The nanobody covered a mixed surface on a PIN domain-containing protein from a Thorarchaeota archaeon. At one side lay a charged helix near the N-terminus, in the middle a polar stretch of strand and loop rich in serine and threonine, and at the other side a largely hydrophobic patch.

Target sequence: MRREYSETVALDAGVLIALATGESSAKTVAERIADGESTFVCTELALCELSYTLCRRLGWEKAWRRIDSLVKSSSITVVPSQMLWSEAAKIKCDARIALPECFTLAAGNITNGRALFARRERELVDAIEKGHITQRLESLS

Starting nanobody (VHH): QVQLVESGGGLVQAGGSLRLSCAASGFTVSRRLMYWYRQAPGKEREWVAAINPKGDRTEYADSVKGRFTISRDNAKNTVYLQMNSLKPEDTAVYYCYVAVGRKYWGQGTQVTVSA

Predicted complex (target, then binder):
Amino acid sequence: MRREYSETVALDAGVLIALATGESSAKTVAERIADGESTFVCTELALCELSYTLCRRLGWEKAWRRIDSLVKSSSITVVPSQMLWSEAAKIKCDARIALPECFTLAAGNITNGRALFARRERELVDAIEKGHITQRLESLS
Amino acid sequence: QVQLVESGGGLVQAGGSLRLSCAASGFTVSRRLMYWYRQAPGKEREWVAAINPKGDRTEYADSVKGRFTISRDNAKNTVYLQMNSLKPEDTAVYYCYVAVGRKYWGQGTQVTVSA
Repeated sequence: MRREYSETVALDAGVLIALATGESSAKTVAERIADGESTFVCTELALCELSYTLCRRLGWEKAWRRIDSLVKSSSITVVPSQMLWSEAAKIKCDARIALPECFTLAAGNITNGRALFARRERELVDAIEKGHITQRLESLS
Repeated sequence: QVQLVESGGGLVQAGGSLRLSCAASGFTVSRRLMYWYRQAPGKEREWVAAINPKGDRTEYADSVKGRFTISRDNAKNTVYLQMNSLKPEDTAVYYCYVAVGRKYWGQGTQVTVSA
């Protein structure tokens, strides 16, 4: 019953990176994932960004093991890009923010949830202030 | 208690059809993204199809596009996979899947396609 009503949260690459590297900014999100009350999703573009960011730091083999573990865990579900691209394109047309962010917003919207960003970059703040983003979102900072 | 129960698998000749059912309980299928996956012997589990909460978007892995159709019956809280033009390569255990807080899998139903 409680889980039936839990909101879905789509995690942007910045949040995934913070989780994967143990940054203190992700502590609250890690606790939310562990308690299981919300449903957490991400996009393939966010995984791509996480992957090359970890690769640059750790090398491909160690990065891949962390990505594979994350994908196979019970905690975060990947939304297929086929479900997202048309809505992400419309968001990109309207808002002029980075393409991976458009996919994360689309993932939040199609799952009737919200997008979670690590921080609000200037382009995102500008788009919000101009009313170009109608999808629900939040940020860690 | 989230539960997913698959049925409808079996042995079929190449070119044949099967319809799989996934009866869900403990949540409402029209409130979640619902998925079908499959796992062939010695292979990793792979995504096959998905249907969104509204039911107006369905998507498929390239290997099954045009042959398989995901659908649902909200009154029965059941998701279906219609599989047409089956090939030996489609032989696998088929799993229904949902994320509601945690990931939930059914126990799977075997599909075997003979040449």

Nothing was measured here: both the structures and the effects of the swaps were computed predictions. Residues are numbered sequentially along each chain, with no antibody numbering scheme.

At the start, the binder's CDR1 loop met target R3, E4 and S6, its CDR3 loop ran past target T39 and T77, and CDR2 rested against target M83, I110 and T111. Each trial made one swap in the template, meaning the best design so far.

## Trial 1: A99N

With A99N in CDR3, the modelled interface improved greatly. Alanine had simply rested against target T77. Asparagine hydrogen-bonded to that threonine and to the backbone of target S75, and leaned on target T39, while binder K103 gained contacts along target S74 to I76. A small amide probably suited this spot, where hydroxyls and backbone groups offered polar partners. The swap joined the template.

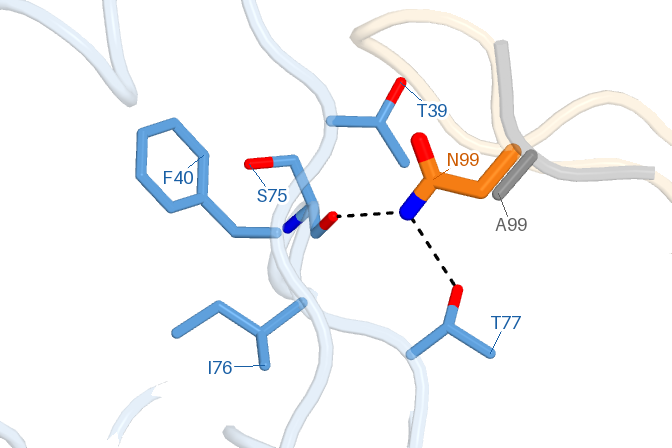
A99N beside target T39, S75 and T77, with the old side chain in gray, the new one in orange and target residues in blue. Here and below, any dashes link polar atoms that lie close in one sampled model; some don't hold up in repeat predictions, and the text doesn't count them.

## Trial 2: R32Y

R32Y, in CDR1, was expected to hurt badly. Arginine had hydrogen-bonded to target T39 and to the backbone of target R3, E4 and S6. The tyrosine variant could not be placed reliably on the target, so there were no trustworthy new contacts to explain the result.

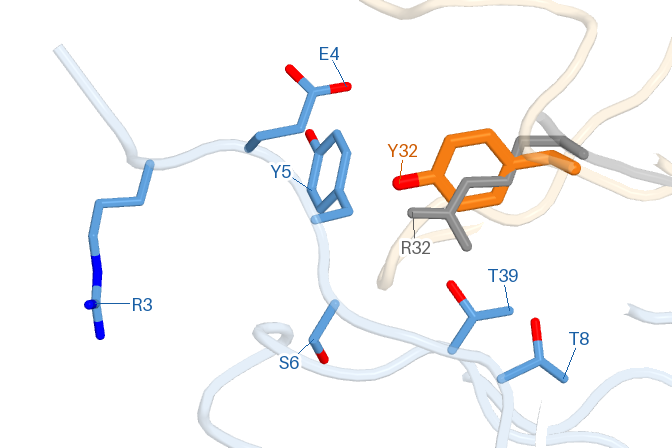
R32Y near target R3, E4, S6 and T39.

## Trial 3: R102H

The modelled interface deteriorated sharply with R102H in CDR3. Arginine had sat close to target R3, another positive charge. Histidine only grazed target R3, A34, G36 and S75. Elsewhere, binder E44 lost its salt bridge to target K72, and binder K103 stopped pressing on target I76. Relieving a like-charge pairing would normally seem useful, and the local contacts did not explain so large a setback.

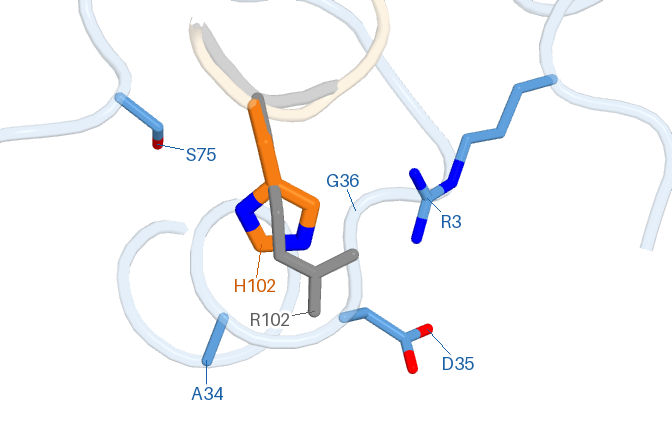
R102H with target R3, A34, G36 and S75.

## Trial 4: G101R

Next door in CDR3, G101R was expected to do serious harm. Glycine had used its backbone to hydrogen-bond to target T39. With arginine, the prediction settled on no dependable arrangement of the complex. A long, positive side chain may have been hard to fit near target R2 and R3, though that remained a guess.

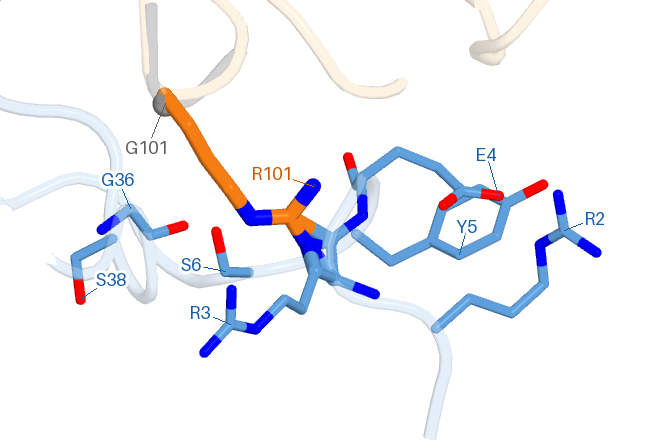
G101R among target R2, R3, S6, G36 and S38.

## Trial 5: R57I

R57I in CDR2 improved the modelled interface. Isoleucine lay against target M83 and I110, just as arginine had. Nearby, binder N52 gained a hydrogen bond to the backbone of target I110 and binder L33 met target T111, although binder K103 lost some packing. A branched hydrocarbon was plausibly a better match than a charged, flexible chain for these nonpolar neighbours. The template now carried A99N and R57I.

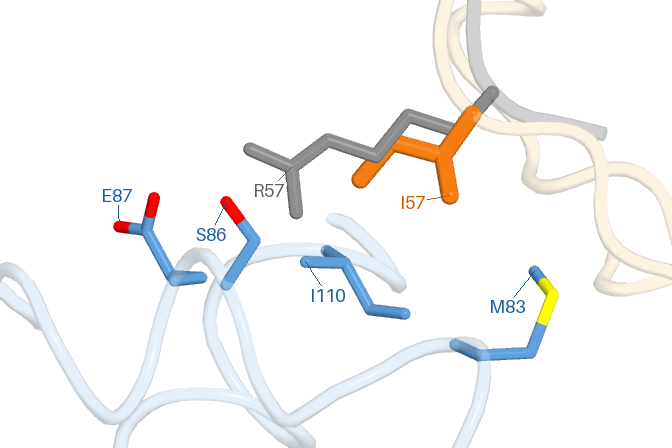
R57I alongside target M83, S86, E87 and I110.

## Trial 6: R32N

Making the R32N swap in CDR1 caused a steep deterioration in the modelled interface. Arginine's hydrogen bonds to target R3, E4, S6 and T39 disappeared, and asparagine found no lasting partner. Binder T28 also let go of target E4, and binder V100 of target R3, despite new contacts at binder L33 and N99. Asparagine was probably too short to reach across the gap.

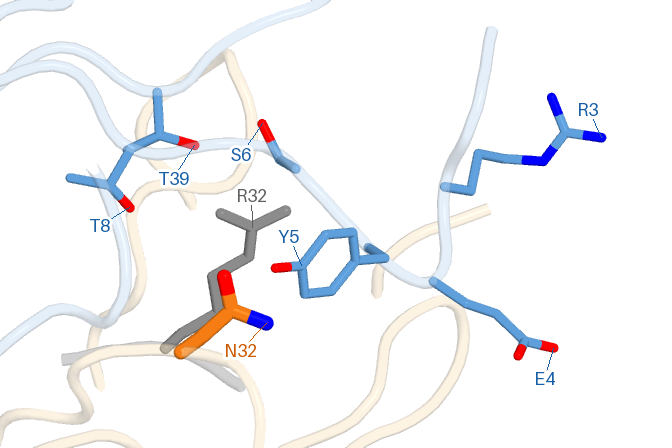
R32N and the surrounding target residues R3, E4, S6 and T39.

## Trial 7: R32Y

R32Y was tried on the template that now included I57, and was again expected to hurt severely. Arginine had still been linking CDR1 to the target's N-terminal backbone and T39. The position of the tyrosine variant was too uncertain to say what, if anything, replaced those bonds.

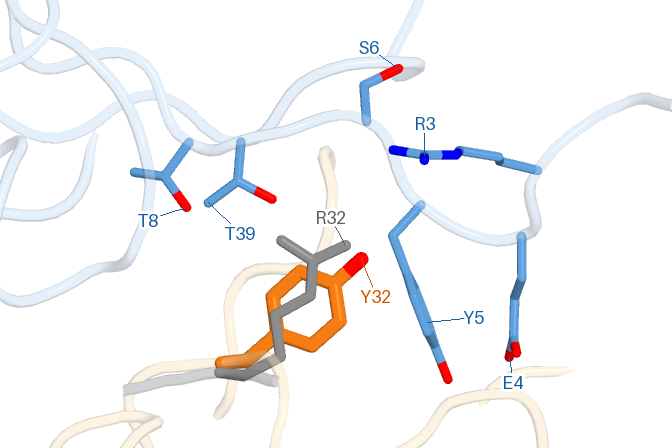
R32Y with target R3 to S6, T8 and T39.

## Trial 8: P53Y

The CDR2 swap P53Y was expected to hurt. Proline had rested on target T111, and tyrosine spread across target I110, T111 and N112. However, binder N52 lost its hydrogen bond to target I110, binder I57 left target M83, and binder R32 lost its bond to the backbone of target E4. The larger ring seemed to win its contacts at the expense of existing ones.

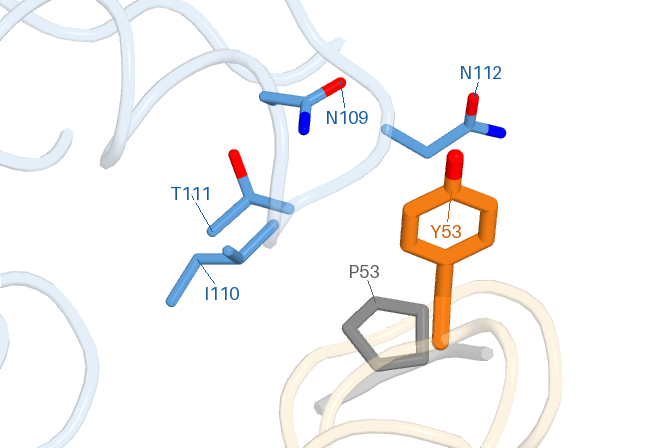
P53Y next to target N109, I110, T111 and N112.

## Trial 9: F27Y

After F27Y in CDR1, the modelled interface deteriorated greatly. Phenylalanine had only brushed target E4, yet adding a hydroxyl left the complex without a reliable predicted arrangement. So faint a contact could not account for the loss.

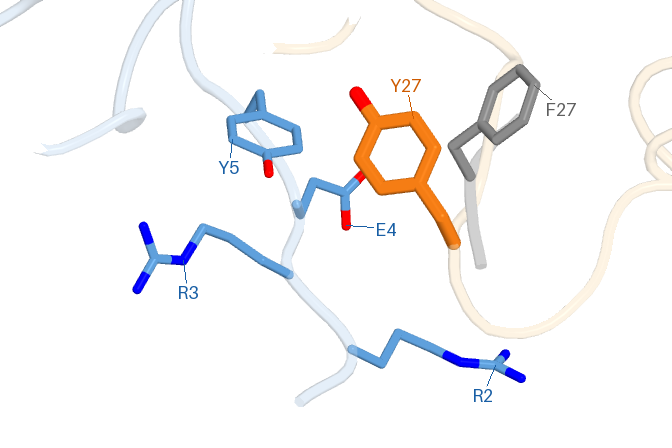
F27Y near target R2, R3, E4 and Y5.

## Trial 10: Y35M

Y35M, at the end of CDR1, was expected to help. Tyrosine had touched target T77 and P80, whereas methionine kept only P80. Meanwhile, binder L33 reached target M83, and the backbone of binder N99 gained a hydrogen bond to target T39. A slimmer, more flexible side chain may have allowed its neighbours to settle against the target. Y35M was carried forward with A99N and R57I.

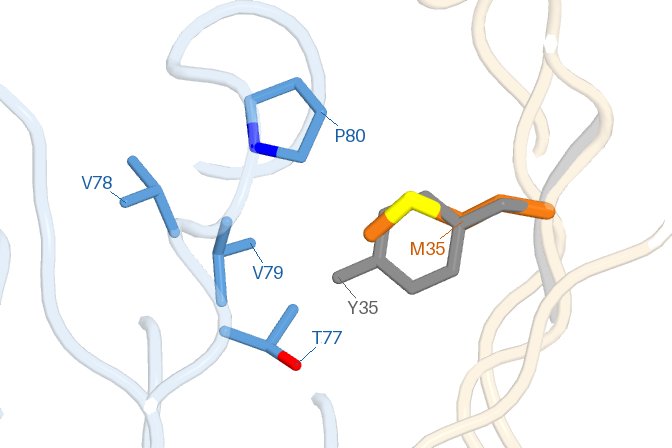
Y35M beside target T77, V78, V79 and P80.

## Trial 11: N99I

The modelled interface suffered a large deterioration with N99I in CDR3. Isoleucine fitted against target T39, S75, I76 and T77, but the hydrogen bonds made by asparagine were gone. So were the bond from binder K103 to target I76 and the salt bridge from binder E44 to target K72. As the side chains are similar in size, asparagine's advantage probably came from its polar bonds more than from filling space.

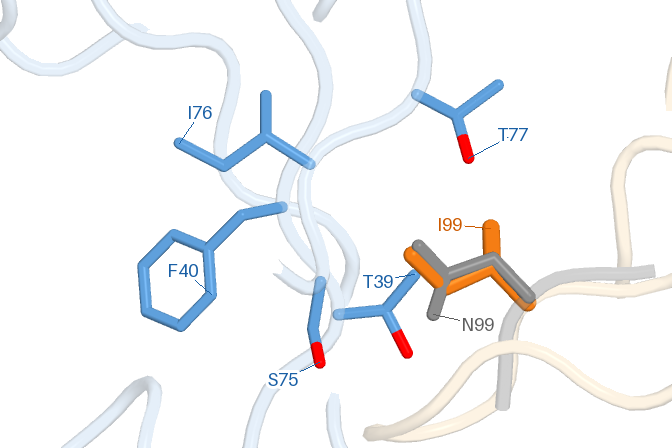
N99I among target T39, S75, I76 and T77.

## Trial 12: I57P

I57P in CDR2 was expected to hurt a great deal. Proline made no consistent contact where isoleucine had met target M83 and I110. Binder W47 and K54 gained contacts, but binder N52 lost its bond to target I110, binder L33 left target V79, and the binder's E44 salt bridge broke. Proline lacks the reach of isoleucine or arginine, and its ring may also have distorted the backbone.

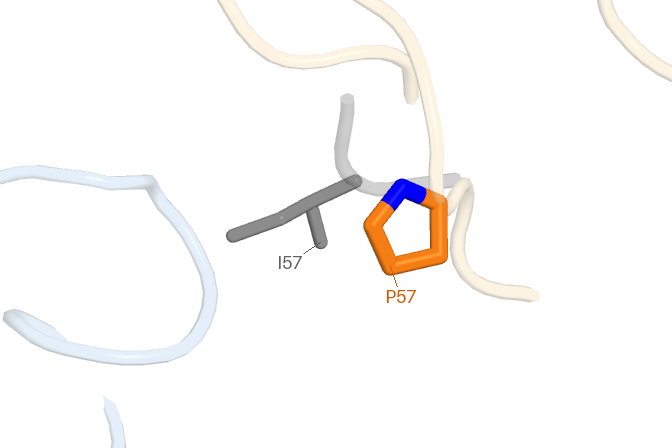
I57P with the old binder laid onto the new pose, and no target residue close enough to be drawn.

## Trial 13: G101S

G101S in CDR3 left the modelled interface about as good as before. Serine kept glycine's backbone bond to target T39, added hydrogen bonds to target S6 and the backbone of target G36, and touched target R3. Binder N99 lost its backbone bond to target T39, which may have offset the gains. The site apparently had room for a small side chain, but the template kept glycine.

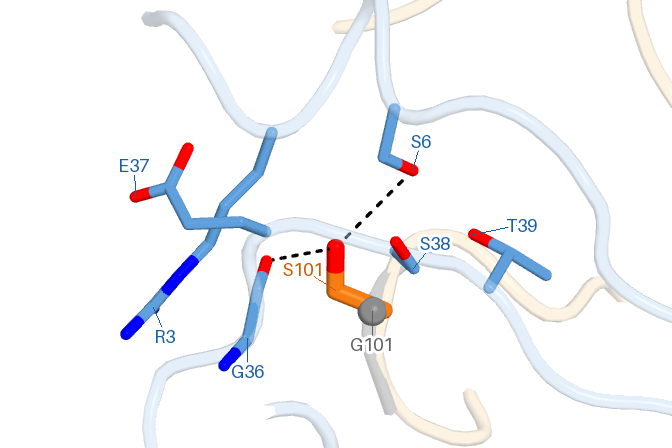
G101S with target R3, S6, G36 and T39.

## Trial 14: I51W

I51W, in CDR2, was expected to make little difference. Isoleucine and tryptophan alike only skimmed target M83, and no contacts changed elsewhere. The extra bulk presumably lay away from the interface, and the swap was not kept.

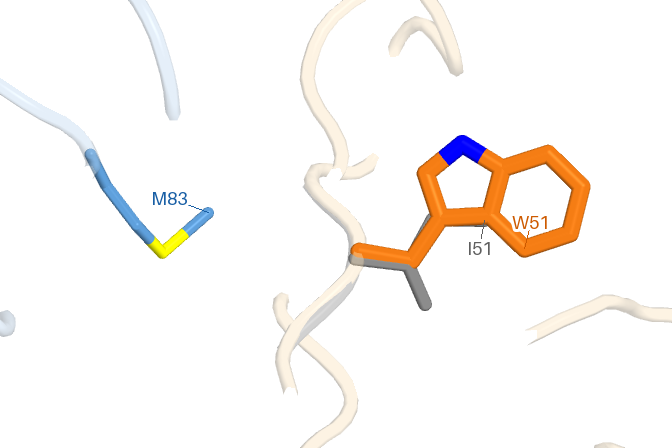
I51W near target M83.

## Trial 15: R32Y

On the template containing M35, R32Y was expected neither to help nor to hurt. Arginine had hydrogen-bonded to target R3, S6 and T39, while tyrosine lay against target S6 and bonded to its backbone. Only Y35M separated this template from that of trial 7, so tolerance for tyrosine may have depended on the rest of CDR1, though the contacts did not show how. Arginine stayed.

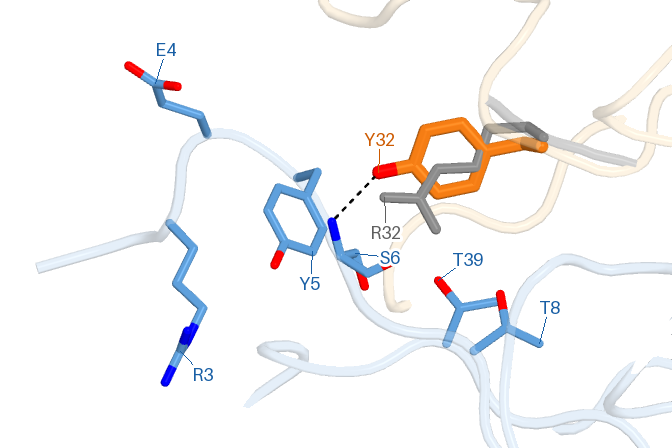
R32Y alongside target R3, S6, T8 and T39.

## Trial 16: F27G

F27G in CDR1 made the modelled interface deteriorate badly. Phenylalanine's glancing contact with target E4 vanished, binder L33 left target T111, and binder E44 lost its salt bridge to target K72. Since tyrosine had also fared poorly, phenylalanine may have supported the shape of CDR1 through a fit that tolerated neither an added hydroxyl nor removal of the ring.

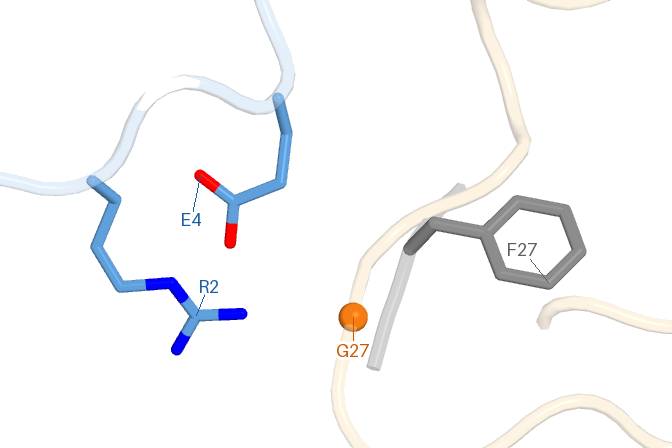
F27G with target R2 and E4.

## Trial 17: N52L

The CDR2 swap N52L was expected to be very damaging. Leucine touched target M83 and I110 but could not replace asparagine's hydrogen bond to the I110 backbone. Binder I57 lost contact with both of those residues and binder L33 left target V79, although binder P53 and K54 found new partners. Leucine appeared to compete for a patch that binder I57 had already covered.

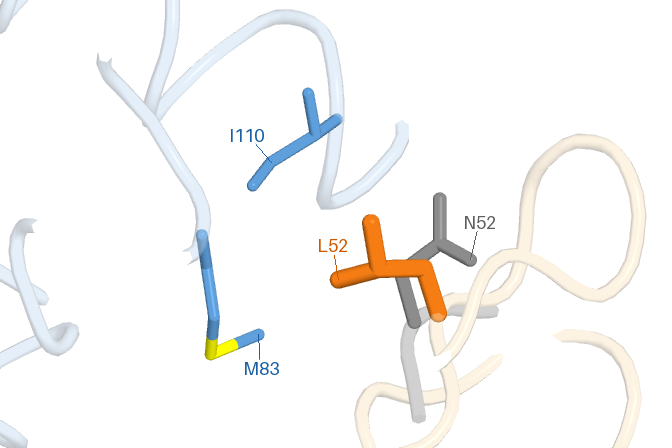
N52L beside target M83 and I110.

## Trial 18: M35W

With M35W in CDR1, the modelled interface deteriorated. Tryptophan kept methionine's contact with target P80 and reached target T77, as tyrosine once had. Binder Y60 gained a backbone bond to target Q82, but binder I57 lost target M83 and binder E44 lost target K72. Both aromatic residues tried here did less well than methionine, suggesting that a rigid ring interfered with the fit elsewhere.

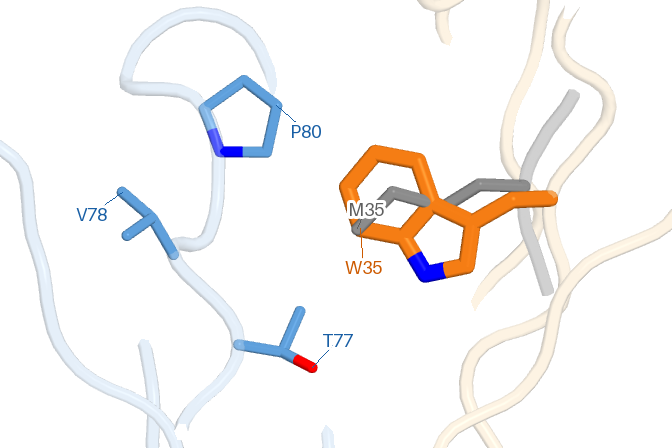
M35W next to target T77, V78 and P80.

## The final design

The best design combined A99N, R57I and Y35M. Its modelled interface was greatly improved over the start and was predicted with confidence.

Final nanobody: QVQLVESGGGLVQAGGSLRLSCAASGFTVSRRLMMWYRQAPGKEREWVAAINPKGDITEYADSVKGRFTISRDNAKNTVYLQMNSLKPEDTAVYYCYVNVGRKYWGQGTQVTVSA

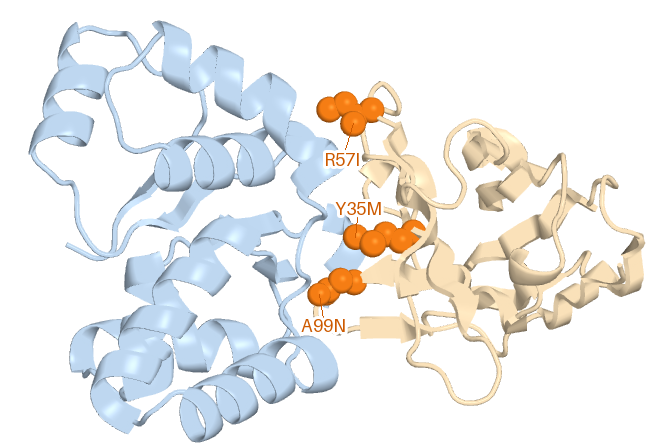
The whole final complex, with the target in pale blue, the binder in pale orange and the side chains that differ from the start as orange spheres.

## What this target wanted from a binder

In the polar middle of the site, the predictions favored hydrogen bonds. Asparagine at binder position 99 linked target T39, S75 and T77, and did much better than alanine or isoleucine. Around it, binder Y97 bonded to target T77, and binder K103 to the backbone of target V71, S74 and I76. Binder position 101 did best when small, accepting glycine or serine but not arginine.

On the hydrophobic patch, they favored moderately sized nonpolar side chains: methionine at binder position 35 against target P80, and isoleucine at 57 against target M83 and I110, with binder L33 and W47 alongside. Even here, the polar binder N52, bonded to the target's I110 backbone, was preferred to leucine.

At the target's N-terminus, arginine was the dependable choice for binder position 32, as asparagine fared poorly and tyrosine matched it on only one template. Binder F27 and R102 were worth keeping despite showing little favorable contact. The salt bridge from framework E44 of the binder to target K72 was lost in several poorer designs, though no swap tested it directly.

The predictions argued against aromatic rings at binder positions 35 and 53, proline at 57, and hydrocarbon in place of either interface asparagine, N52 or N99. Touching more of the target at one position was seldom a gain when it cost contacts elsewhere.